Engineer: The target is the DUF4912 domain-containing protein from Domibacillus: MVDEIVRLKSQNFSWDQIAGKLSIPKQEVKQKWRRFMAEKMELDAKSELHAVFLSRERLYCKWHLHPRLLKAAFYCEKPLNSEVLDLRIFDITDIYFNGTNAHSVTCIKINKQDHSWTIKGLKRNRSYICEIGYLTKNYIFWPILRSHPVHTSYERNTDYIFKLRAAEEFYHHPLNGPGWIEHPDCLR

The starting minibinder is: MTRREAKRYFRRTVQARYRALREGRLRPKGGRFNWLEFLPQDLDDDEIDNLFLAYLAVFNEDEEE

Analyst: Every structure and outcome here is computed, with effects judged by a model's rating of the interface and nothing measured in a lab.

Engineer: What do binder mutations R3->F and Y55->A do?

Analyst: Predicted binding is reduced, so the start remains the incumbent. In helix 3, Y55 rests against target M41 and hydrogen-bonds to target D44, while R3 in helix 1 only grazes target S10. Alanine cannot supply tyrosine's ring or hydroxyl, a plausible cost, but the mutant cannot be placed reliably and neither mutation is isolated.

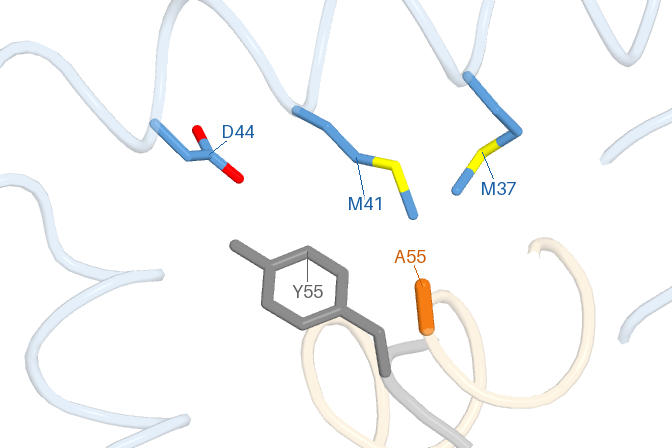
Y55->A, with the old side chain gray, the new one orange, and target M37, M41 and D44 blue. Each close-up shows one of several predicted models, with close polar atoms joined by dashes; a bond that most other predictions lack is treated as absent in the text.

Engineer: What about F59->V, in helix 3?

Analyst: Predicted affinity rises sharply, and this becomes the incumbent. Phenylalanine lies against target K40 and R68, with a backbone hydrogen bond to target K71. Valine keeps only the R68 contact, but the binder shifts and its D49 gains a salt bridge to target K30. The smaller side chain may let the helix settle better.

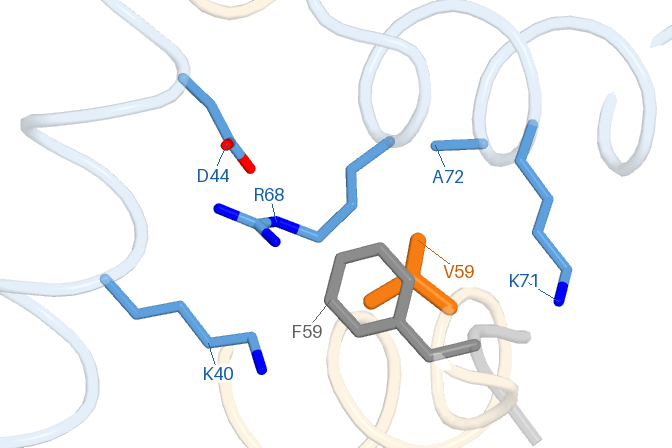
F59->V beside target K40, R68 and K71.

Engineer: And adding Y18->M with P40->F?

Analyst: This is expected to be a much stronger binder, and both are carried forward. In helix 1, Y18 touches target W142, whereas flexible methionine reaches P143 too. In helix 2, proline has no lasting contact, while phenylalanine meets target M41. The binder shifts again, gaining contacts from helix 3 to target W33, F36 and M37 and losing others, including the K30 bridge. Broader hydrophobic packing is a likely reason, though the credit cannot be divided.

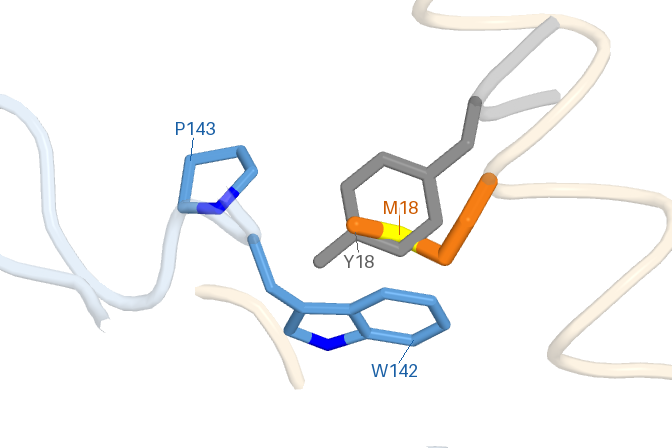
Y18->M beside target W142 and P143.

Engineer: How does E65->D fare at the binder's tail?

Analyst: Predicted binding is unchanged, so the incumbent stays. Neither acid holds on to the target, and a new backbone hydrogen bond from binder M1 to target N12 brings no evident benefit.

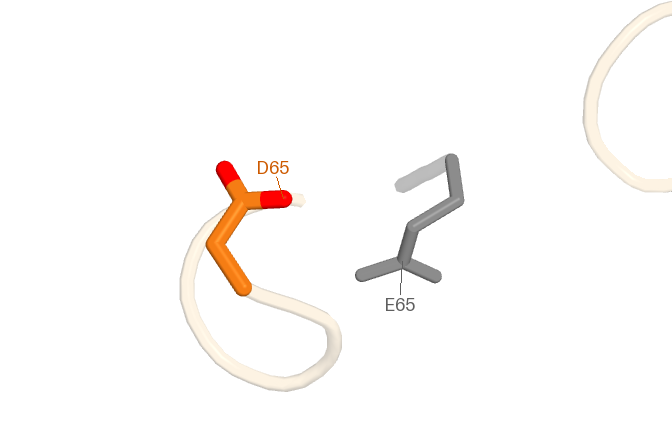
E65->D, with the old binder overlaid on the new pose and no target residue near enough to draw.

Engineer: What happens with R11->Q and R32->M?

Analyst: The design is inferior by the score and is dropped. In helix 1, glutamine still touches target Y75 and C76 but loses arginine's hydrogen bond to the Y75 backbone. In the binder's loop, both residues at 32 contact target H148. Two positive charges also go, but the contacts do not establish a cause.

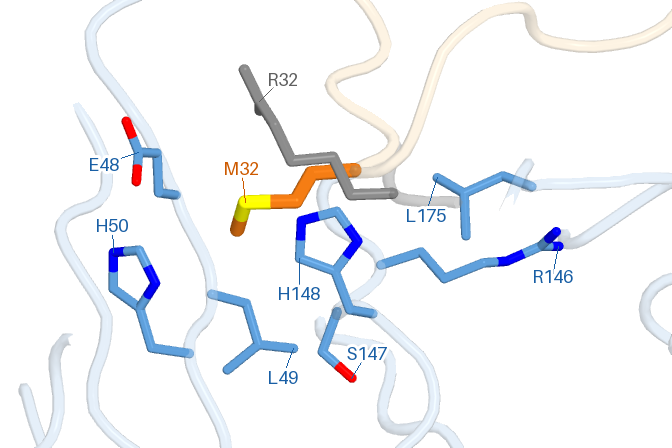
R32->M near target E48, R146, S147 and H148.

Engineer: And R27->Y with F40->L?

Analyst: Predicted affinity holds level, and neither is kept. Binder loop position 27 trades target Y96 for N98. Leucine at 40 still meets target M41, although binder L36 loses target D44. This suggests that an aliphatic side chain can cover that methionine in place of a ring.

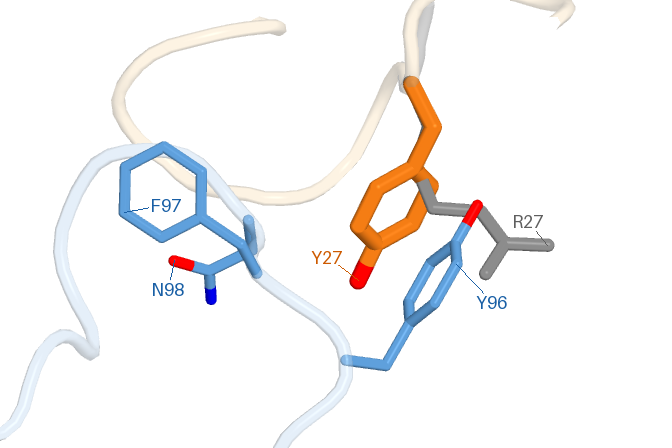
R27->Y beside target Y96, F97 and N98.

Engineer: What does L21->F do in helix 1?

Analyst: It ties with the incumbent by the score and is set aside. Leucine only brushes target P143, and the larger ring makes fuller contact, apparently to little effect.

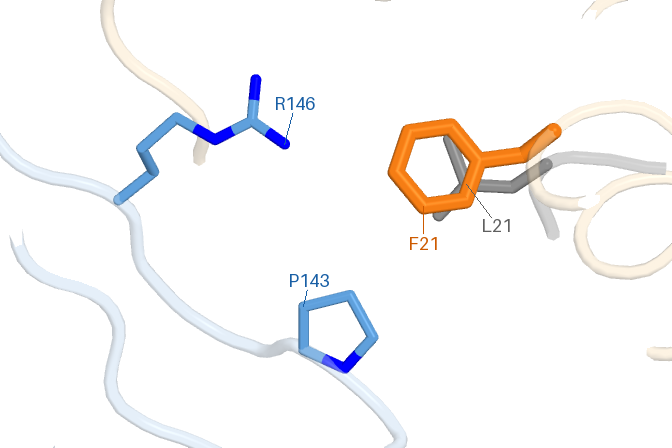
L21->F near target P143 and R146.

Engineer: How about R12->E and V59->I?

Analyst: There is no real change in predicted binding, so the incumbent stands. Position 12 in helix 1 has no steady partner with either charge. Isoleucine, branched like valine, preserves the contact with target R68 and the backbone hydrogen bond to target K71 that V59 makes in this incumbent. Binder R11 loses its bond to the target Y75 backbone without apparent cost, so that bond alone hardly explains the earlier R11->Q design.

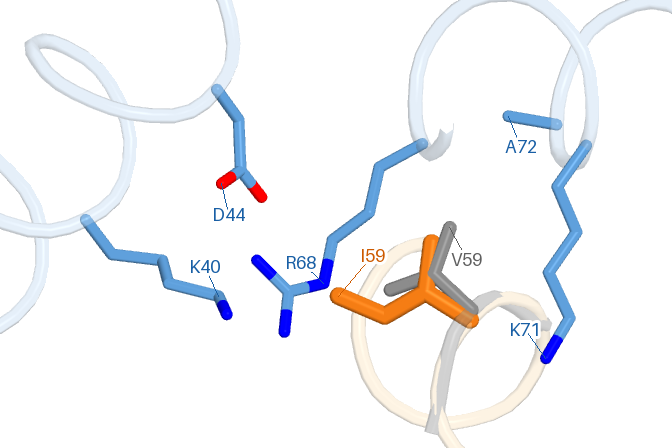
V59->I beside target R68, K71 and A72.

Engineer: What comes of F33->V with D49->N?

Analyst: Predicted affinity falls, and both are discarded. Binder F33 extends from the loop across target strand residues P143, I144, L145 and R146. Valine keeps the backbone pairing with R146 but touches none of the others. In helix 3, asparagine retains the hydrogen bond and packing with target W33 but, being neutral, loses the salt bridge to target R34. Binder L36 also leaves target A45. Either mutation could be responsible.

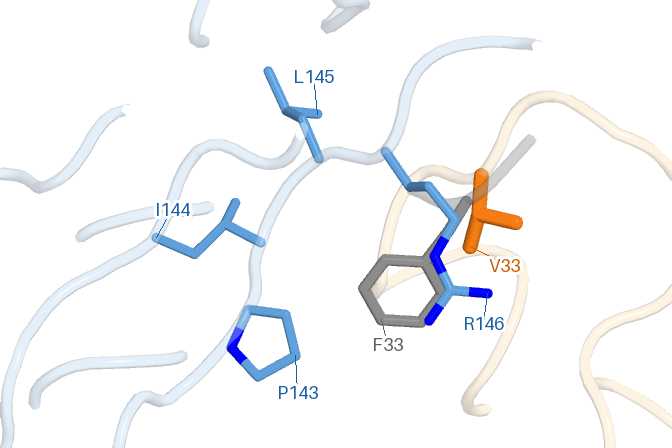
F33->V against target P143, I144, L145 and R146.

Engineer: And R32->S with E61->L?

Analyst: The design is expected to bind about as well as the incumbent, which stays. Serine still touches target H148, suggesting that arginine is dispensable there. In the tail, E61 skims target K71 and leucine finds no stable partner. Binder R11 again loses its hydrogen bond without a visible penalty.

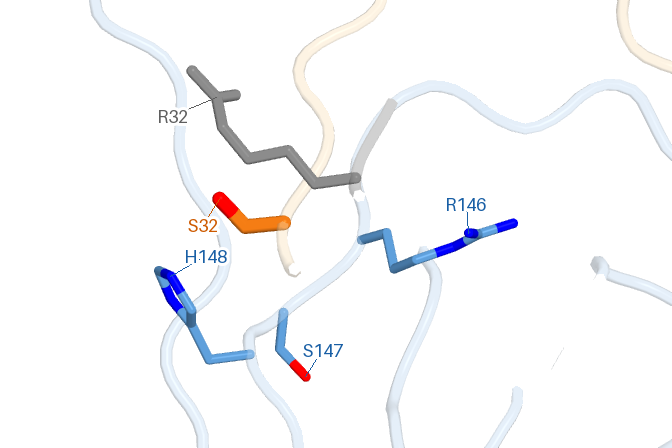
R32->S near target R146, S147 and H148.

Engineer: What about M18->F and F33->Q?

Analyst: Predicted binding is greatly reduced, so neither is kept. Phenylalanine at 18 touches target W142 but loses P143. Polar glutamine at 33 preserves the backbone pairing with target R146 but none of the ring's packing, and binder R32, N34 and L36 each lose a contact, although N34 gains target L69. Both mutations withdraw nonpolar contact from the same strand, which may explain the size of the drop.

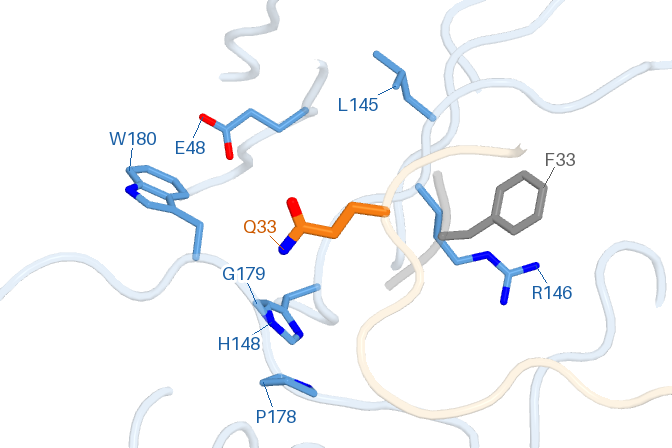
F33->Q near target E48, L145, R146 and H148.

Engineer: How do V14->A and E65->D fare together?

Analyst: Predicted binding is improved, and the design becomes the incumbent. Position 65 still has no steady contact, and E65->D alone is neutral, which points to V14->A in helix 1. Alanine keeps target C76 and gives up W142. Binder Q15 gains packing with target E77, and binder N34 and W35 gain a contact and a hydrogen bond, respectively, with target L69, while binder L36 loses target D44 and A45. The smaller residue may let its neighbours fit more closely.

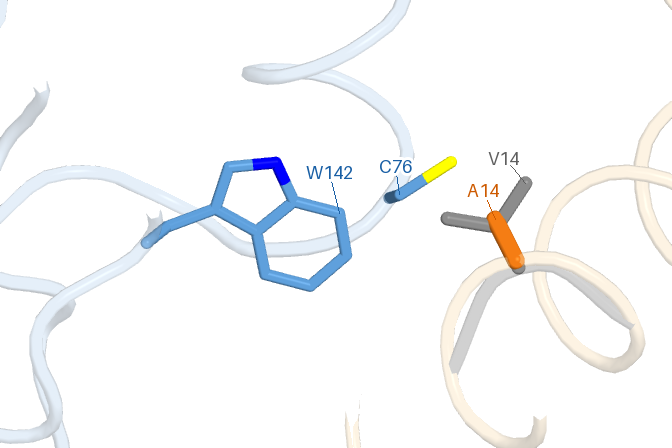
V14->A beside target C76 and W142.

Engineer: What does D49->S do?

Analyst: Predicted affinity is essentially the same, and aspartate stays. Serine maintains the hydrogen bond and packing with target W33 but loses the bridge to target R34, while binder L56 loses target K40. The bridge therefore looks expendable, making F33->V the likelier cause of the earlier decline with D49->N.

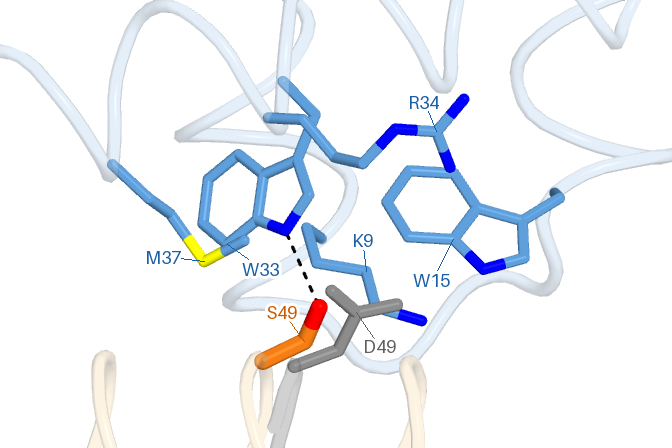
D49->S near target W33, R34 and M37.

Engineer: And P28->E with E37->S?

Analyst: By the score it is level with the incumbent, so neither is adopted. In the loop, glutamate turns proline's glancing contact with target R146 into a salt bridge. In helix 2, the shorter serine nearly loses target A45. Binder L36 regains target D44 and A45, binder R32 reaches target S147, and binder N34 leaves target L69. These changes may cancel, or each may matter little.

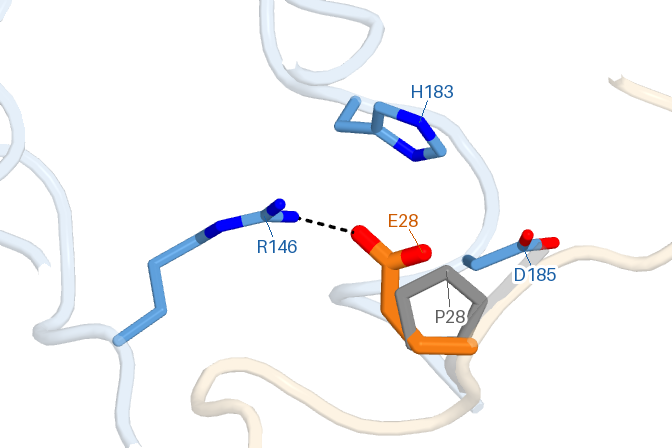
P28->E near target R146, H183 and D185.

Engineer: What happens with F10->Y and L21->F?

Analyst: A weaker binder is expected, and the incumbent stays. In helix 1, tyrosine keeps phenylalanine's contacts with target A72 and C76, adding Y75 and a hydrogen bond to the A72 backbone. Position 21 only skims the target before and after. Binder L36 regains target D44 and A45, but binder N34's contact and W35's hydrogen bond with target L69 disappear. Since L21->F alone is neutral on an earlier incumbent, the added hydroxyl is the likelier cause, perhaps by disturbing the fit nearby.

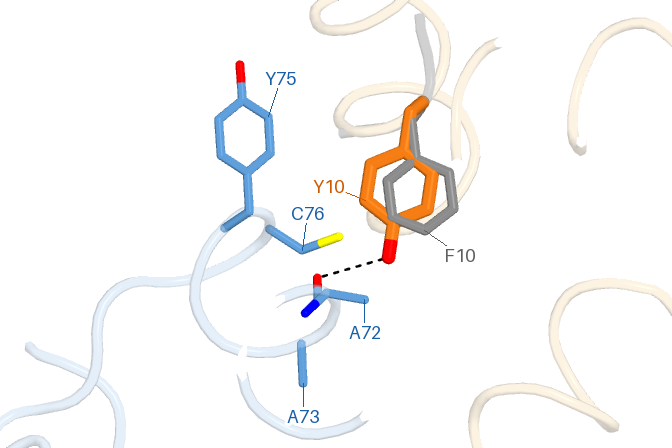
F10->Y beside target A72, A73, Y75 and C76.

Engineer: Which design is best overall?

Analyst: The incumbent carrying V14->A, Y18->M, P40->F, F59->V and E65->D is far superior to the start by the score, and its interface is confidently modelled. Its sequence is: MTRREAKRYFRRTAQARMRALREGRLRPKGGRFNWLEFLFQDLDDDEIDNLFLAYLAVVNEDEED

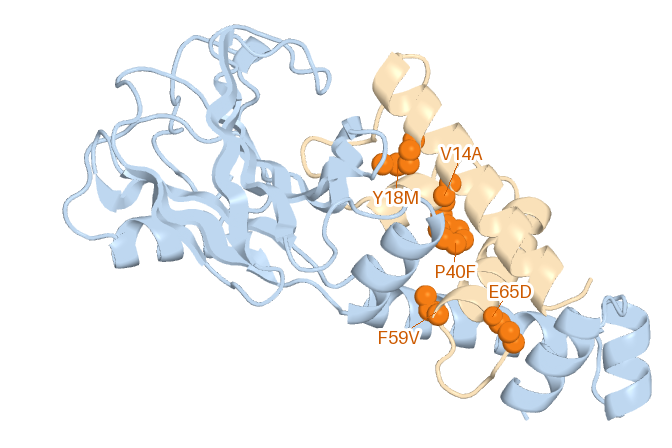
The final complex, with the target pale blue, the binder pale orange and the side chains that differ from the start as orange spheres.

Engineer: What does this target want from a binder?

Analyst: The predictions favor hydrophobic cover of the target strand from W142 to R146, supplied by binder M18, F33 and W35, the latter two also pairing with its backbone. On the target helix spanning W33 to D44, they favor phenylalanine or leucine at binder 40, alongside nonpolar I48, F52 and L56 and the ring and hydroxyl of Y55. Aspartate or serine at binder 49 can hydrogen-bond to target W33.

Against the target helix from R68 to C76, modest size is favored: alanine at binder 14, and valine or isoleucine at 59. The charges at binder 12, 32 and 49 appear negotiable. The predictions argue against phenylalanine at 59 and, less certainly because the mutations come in pairs, against a small or polar residue at 33, alanine at 55, tyrosine at 10, and R11->Q combined with R32->M. An extra hydrogen bond or salt bridge does not reliably raise predicted affinity.